Scientist: The target is a DUF3800 domain-containing protein: MEQPKLMDFHRFLDEAGDTTFYGKGKRNIIGSNGVSNVFILGMVKIKDPLDEVRDKINSLQNKITNDEFYHVPSVVKKIKKTGYYLHATDDIGEIRKEMFDLMKTINCSFEAVVGRKNIERYETKHKGKEEYFYADLLSHLLKNKLTKHQKLVLHISERGKSTKNHNLELAFLKAKQRFSRVKGNTEVKTNVVFNVNYPTKDPLLNLADYYCWSVQRVFEKGEMRFYNFLRDQISLVVDLYDTENYGDWMNYYDNKKNPLTSKNKISPPKH

The starting nanobody, numbered sequentially along the chain: EVQLVESGGGVVQPGGSLRLSCVASRIIFGIHDMAWYRQTPGNQRDWLATIIGPRRTDYADSVKGRFTVSRDNAKNTVYLQMNSLRPEDTALYYCRDADEDYWGQGTLVTVSS

Modelled complex:
Amino acid sequence: MEQPKLMDFHRFLDEAGDTTFYGKGKRNIIGSNGVSNVFILGMVKIKDPLDEVRDKINSLQNKITNDEFYHVPSVVKKIKKTGYYLHATDDIGEIRKEMFDLMKTINCSFEAVVGRKNIERYETKHKGKEEYFYADLLSHLLKNKLTKHQKLVLHISERGKSTKNHNLELAFLKAKQRFSRVKGNTEVKTNVVFNVNYPTKDPLLNLADYYCWSVQRVFEKGEMRFYNFLRDQISLVVDLYDTENYGDWMNYYDNKKNPLTSKNKISPPKH
Amino acid sequence: EVQLVESGGGVVQPGGSLRLSCVASRIIFGIHDMAWYRQTPGNQRDWLATIIGPRRTDYADSVKGRFTVSRDNAKNTVYLQMNSLRPEDTALYYCRDADEDYWGQGTLVTVSS
Repeated sequence: MEQPKLMDFHRFLDEAGDTTFYGKGKRNIIGSNGVSNVFILGMVKIKDPLDEVRDKINSLQNKITNDEFYHVPSVVKKIKKTGYYLHATDDIGEIRKEMFDLMKTINCSFEAVVGRKNIERYETKHKGKEEYFYADLLSHLLKNKLTKHQKLVLHISERGKSTKNHNLELAFLKAKQRFSRVKGNTEVKTNVVFNVNYPTKDPLLNLADYYCWSVQRVFEKGEMRFYNFLRDQISLVVDLYDTENYGDWMNYYDNKKNPLTSKNKISPPKH
Repeated sequence: EVQLVESGGGVVQPGGSLRLSCVASRIIFGIHDMAWYRQTPGNQRDWLATIIGPRRTDYADSVKGRFTVSRDNAKNTVYLQMNSLRPEDTALYYCRDADEDYWGQGTLVTVSS
């Protein structure tokens, strides 16, 4: 307990993939060069003192900055441009291993919602709008987080279009409306505050990035080793639109009875 | 668009049982939170029960212990098992998709001696 809080609760959110469905001329480009098959929103709940975890991650970033062992051209360029910040997609293997080892020392849990991209659903359910697709996933990620009399601070990595205030407010409105419809006329008791910030300024966002990336490797590549390493901390992954597995709730993955496997890899849709 | 179709309503004696069904027209229903409501003439719809995700259920105090909500995602169906029915349970019963805010047409339950 580093600092007294007035019942503030903190969650750290990031995304993996993109919300792009169409290219030039409304051509379906899902799974094409640079366009993901899924979009993932993830959330870390940190159970250790936040400043202690920040210090751990900052210390690793300082080590990378000061130890020439890591200084391949891409690392040097990043240090000069912004200072080094951990980002799983960009980090070299040696750096990733250090970060994965550090993550195992942190008492936290991670939950994610995975949105498979499908043109027919996008046009009908999401009205052909990326903001509605984003809002649907974020509202499901917030499911069951609105029940307490407290302040919930959602720290969100800045990601351009997807993290605009309009999109965040739309997602929160959907979550509030769902909550009221399942609880009768019960008002939302949780005060939700969005804090959109940069991964270069808050190292706890770098933690969320690594979890999201690890789950993305399963769905995009069938690569299991990062997920398997972190599995005890990845408590829930919901494959939201995996309709073939809705029976018996097989689209809900946990770290005990129904973990992700390489079979969760998504093939690109045929064009 | 989503259609919700309730069935299973009818006339029953006090102390009897009925099972209501709500069939959804879209497979996406499997991830939606679903609720049951009822309405008597001149009143607003009253919330009765909700099924949330895989296993969570919540009930209004007036029906707790007597009513049970369940679902079968393979059949896109939500059920309301109503036991120990009372005359005050006489109402039009609706299911509601809480995620998309759709209502069914309702099914009438009459409990009379």

Colleague: All structures and binding effects here are computed, not measured.

Scientist: What do Ile31Leu in CDR1 and Ala98Tyr in CDR3 do?

Colleague: The variant scores far below the starting design, our reference. Originally, Ile31 rests against the target's Leu240 and Tyr246, while Ala98 touches target Arg181 and hydrogen-bonds to it through the backbone. Tyrosine may crowd that spot, but the new complex has no reliable pose.

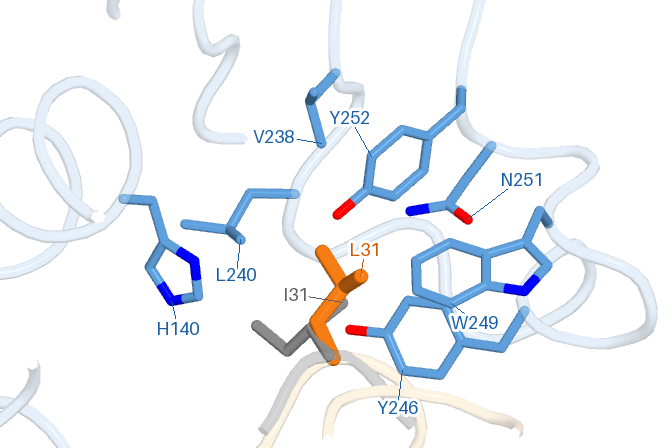
Ile31Leu near target Leu240 and Tyr246, with the old side chain gray, the new one orange and target residues blue. Throughout, dashed lines are the polar contacts of just the one model drawn; the description keeps to bonds found in a majority of the models.

Scientist: What about Arg26Gln and Asp33Ile in CDR1, Thr50Val in CDR2, and Ala98Glu?

Colleague: The modelled interface deteriorates sharply, leaving the binder's placement uncertain. Arg26 has no steady partner, but Asp33 forms a salt bridge with target Lys143, and Thr50 hydrogen-bonds to target Val182's backbone. Isoleucine and valine side chains can do neither, which may explain the loss.

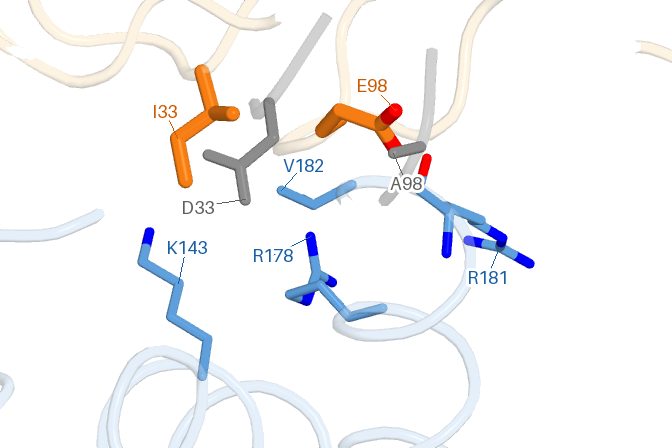
Asp33Ile and Ala98Glu with target Lys143, Arg178, Arg181 and Val182.

Scientist: And Ile31Val with Ala98Val?

Colleague: That is a poorer predicted binder, again without a trustworthy pose. Valine might reach target Leu240 and Tyr246 less well from position 31, or be too bulky beside target Arg181 at 98.

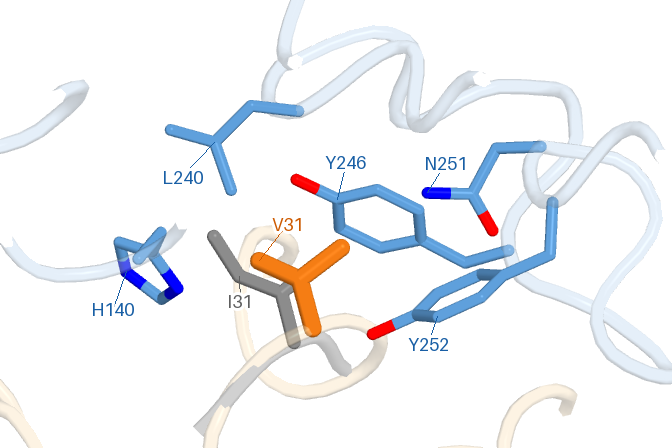
Ile31Val near target Leu240 and Tyr246.

Scientist: How does Arg26Tyr fare with Thr50Leu, Gly53Leu and Pro54Val in CDR2?

Colleague: The modelled interaction gets much weaker. The mutations remove Thr50's hydroxyl and Pro54's ring, which sits against target Trp249 and Tyr252, and add bulk where Gly53 only grazes the target. With no dependable pose, the cause stays open.

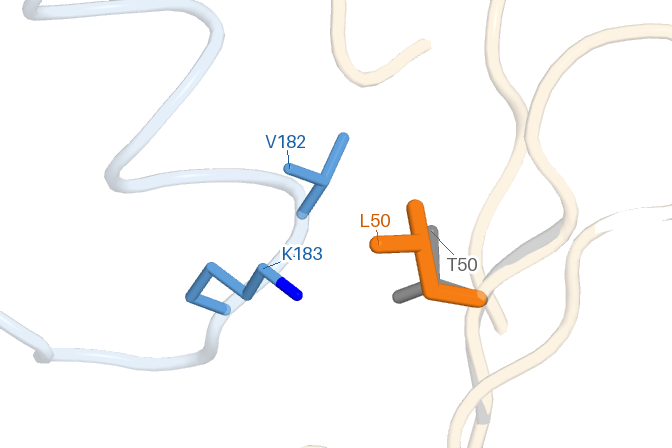
Thr50Leu, overlaid on the earlier design's pose, beside target Val182 and Lys183.

Scientist: What happens with Ile28Thr in CDR1 and Pro54Gln?

Colleague: They score far below the reference, and no convincing pose emerges. Ile28 only brushes target Tyr241 and Tyr246, so I suspect position 54, where flexible, polar glutamine replaces a rigid ring lying against aromatic side chains.

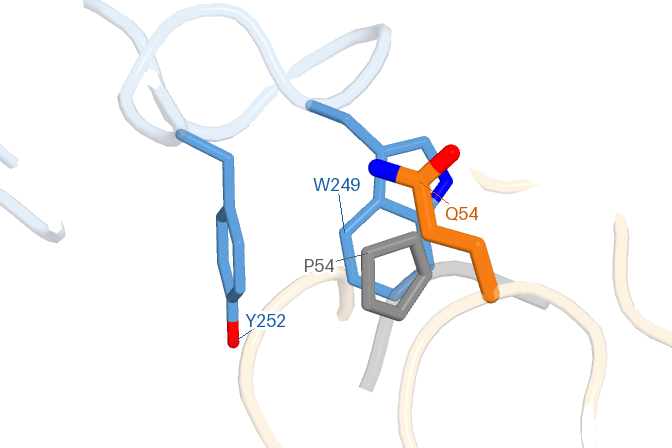
Pro54Gln beside target Trp249 and Tyr252.

Scientist: Take His32Asp in CDR1 with Asp101Ala in CDR3.

Colleague: The modelled interface improves, making this the reference. His32 hardly reaches target Lys125, whereas Asp32 forms a salt bridge with target Arg178. Ala101 gives up the bridge to target Arg181, but the binder's Asp99 gains one to Lys125. Negative charge may be better placed this way, though neither mutation is tested alone.

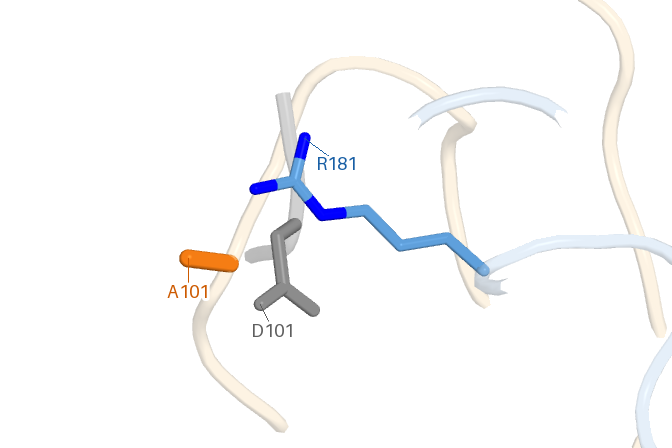
Asp101Ala beside target Arg181.

Scientist: What comes of Gly53Asn and Ala98Thr?

Colleague: A much poorer predicted binder, with no reliable pose. In the reference, Gly53 skims target Trp249 and Tyr252, while Ala98 nestles against target Arg178 and keeps its backbone bond to Arg181. Branched threonine may not fit there.

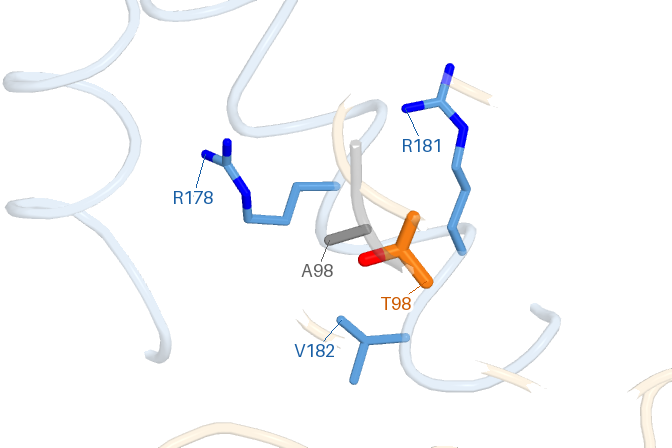
Ala98Thr among target Arg178, Arg181 and Val182.

Scientist: And Arg96Tyr with Glu100Lys, both in CDR3?

Colleague: The modelled interaction weakens greatly, and the pose becomes uncertain. Arg96 lies against target Arg181 despite their like charges, and Glu100 makes only glancing contact with it. Losing that packing could hurt, as could bringing lysine to a positive patch.

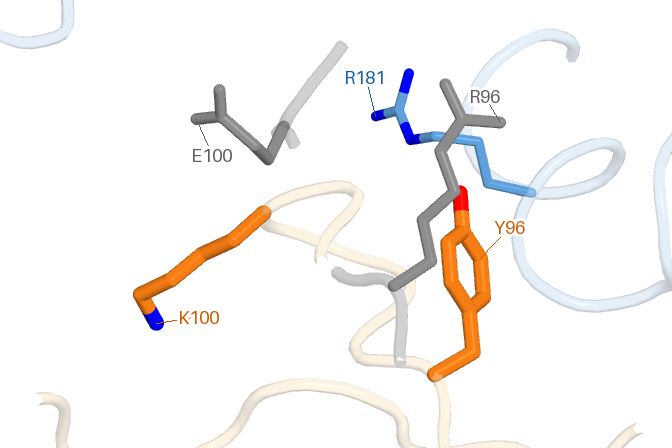
Arg96Tyr and Glu100Lys near target Arg181.

Scientist: How about Met34Trp in CDR1 with Glu100Gln?

Colleague: This pair scores above the reference and replaces it. Gln100 gains a backbone hydrogen bond to target Arg181, while Trp34, like methionine, scarcely meets target Val182. The binder's Ile28 now engages target Glu120 and Arg121, and its Phe29 meets target Thr124, although Ile31 leaves target Leu240. The gain may therefore come indirectly, from the loops resettling.

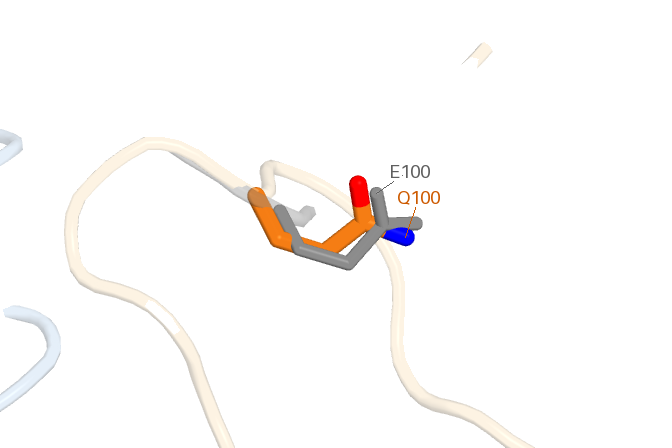
Glu100Gln, with no target residue close enough to be drawn.

Scientist: What do Ile28Tyr and Pro54Leu do?

Colleague: The modelled interface deteriorates. Tyr28 loses the contacts with target Glu120 and Arg121 and only grazes Thr243, while the binder's Phe29 trades target Thr124 and Lys125 for Arg121. Leu54 keeps target Trp249 but loses Tyr252. Both loops seem less well seated.

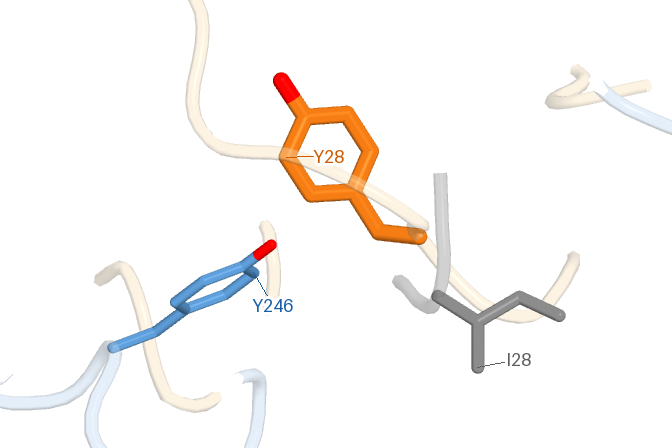
Ile28Tyr near target Tyr246, with the old binder overlaid on the new pose.

Scientist: Consider Gly30Leu and Ala35Val in CDR1, with Ile52Val and Gly53Asp in CDR2.

Colleague: They make a far poorer predicted binder. Leu30 spreads over target residues Tyr241 to Thr243 and Tyr246, but glycine's backbone bond to Tyr246 disappears. Val35 still touches target Val182, Val52 shifts there from Lys183, and Asp53 meets target Tyr252. Despite new salt bridges elsewhere, the binder's Ile31 loses target Tyr246 and Trp249, so displacement of CDR1 may outweigh the gains.

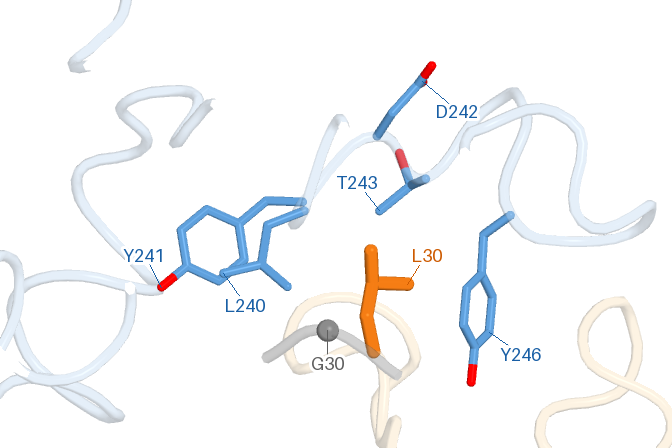
Gly30Leu beside target Tyr241, Asp242, Thr243 and Tyr246.

Scientist: What about Ile31Leu with Thr50Asn, Gly53Tyr and Arg55Asp in CDR2?

Colleague: The modelled interaction gets stronger, and this becomes the reference. Tyr53 lies against target Trp249 and Tyr252, taking over from the binder's Pro54, and Asp55 hydrogen-bonds to Trp249 where arginine had no steady partner. Asn50 preserves the bond to target Val182's backbone. Leu31 keeps isoleucine's contacts with target Tyr246 and Trp249, which suggests Ala98Tyr was the trouble in the first round. The aromatic packing plausibly helps, but credit is shared.

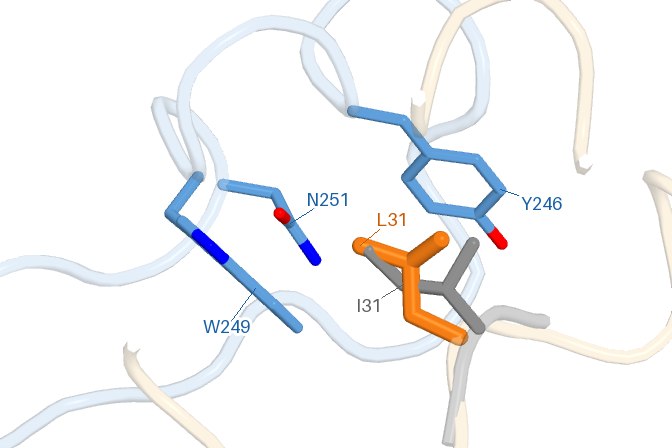
Ile31Leu beside target Tyr246, Trp249 and Asn251.

Scientist: And Arg26Ala, Ile52Leu, Tyr53Trp and Arg96Lys together?

Colleague: That variant scores far below the reference and lacks a credible pose. By now Arg26 forms a salt bridge with target Glu120, which alanine cannot make. The other swaps look conservative, but could disturb packing against target Lys183, Trp249, Tyr252 and Arg181.

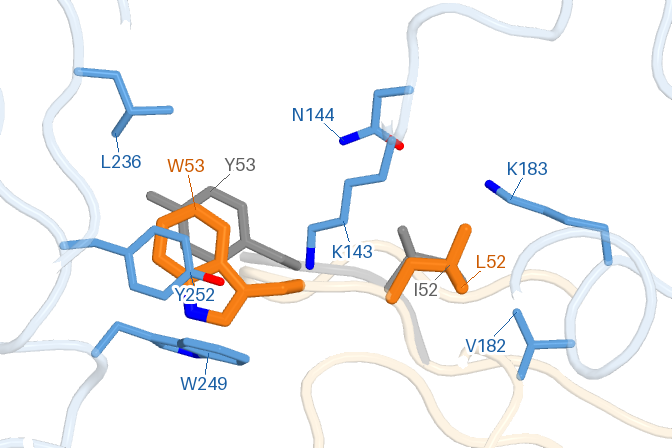
Tyr53Trp and Ile52Leu, overlaid on the earlier design's pose, near target Lys183, Trp249 and Tyr252.

Scientist: What do Asp97His and Asp99Tyr do in CDR3?

Colleague: The modelled interface deteriorates severely, with no dependable pose. Asp97 makes little contact, but Asp99 forms salt bridges with target Lys125, Lys174 and Arg178. Removing its charge from that basic cluster is the likeliest cause.

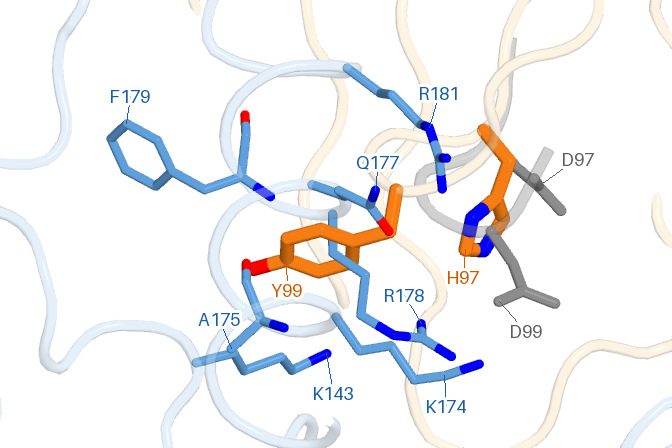
Asp99Tyr and Asp97His, overlaid on the earlier design's pose, near target Lys174, Arg178 and Arg181.

Scientist: Which design comes out best overall?

Colleague: The one from round twelve, a far better predicted binder than the start, with a confidently modelled interface. It carries Ile31Leu, His32Asp, Met34Trp, Thr50Asn, Gly53Tyr, Arg55Asp, Glu100Gln and Asp101Ala.

Its sequence is: EVQLVESGGGVVQPGGSLRLSCVASRIIFGLDDWAWYRQTPGNQRDWLANIIYPDRTDYADSVKGRFTVSRDNAKNTVYLQMNSLRPEDTALYYCRDADQAYWGQGTLVTVSS

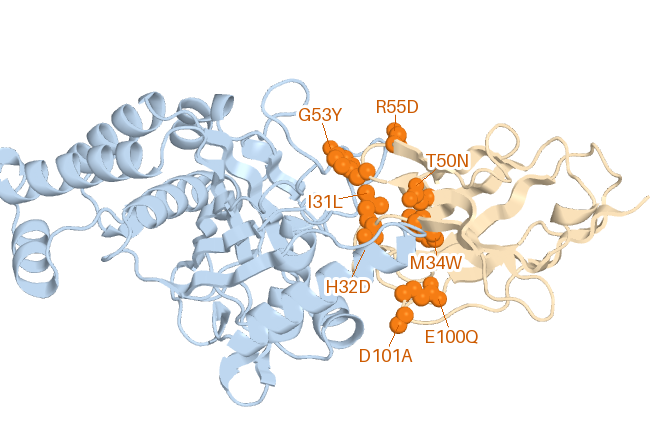
The final complex, with the target pale blue, the binder pale orange and side chains that differ from the start as orange spheres.

Scientist: So what does this target want from a binder?

Colleague: The predictions favor aspartates at binder positions 32, 33 and 99, facing the target's Lys125, Lys143, Lys174 and Arg178, plus Arg26 opposite its Glu120. The target's aromatic patch of Tyr246, Trp249 and Tyr252 suits an aliphatic residue at 31, tyrosine at 53 and a hydrogen-bonding aspartate at 55. Position 50 appears to need a polar side chain for the backbone of target Val182, while Ile28, Gly30 and Ala98 seem to keep the loops close enough for backbone hydrogen bonds.

The predictions argue against enlarging Gly30 or Ala98, replacing Ile28, Pro54 or Arg96, removing the charge at 33 or 99, and putting lysine at 100. Because every round combines mutations, each of these preferences remains an inference.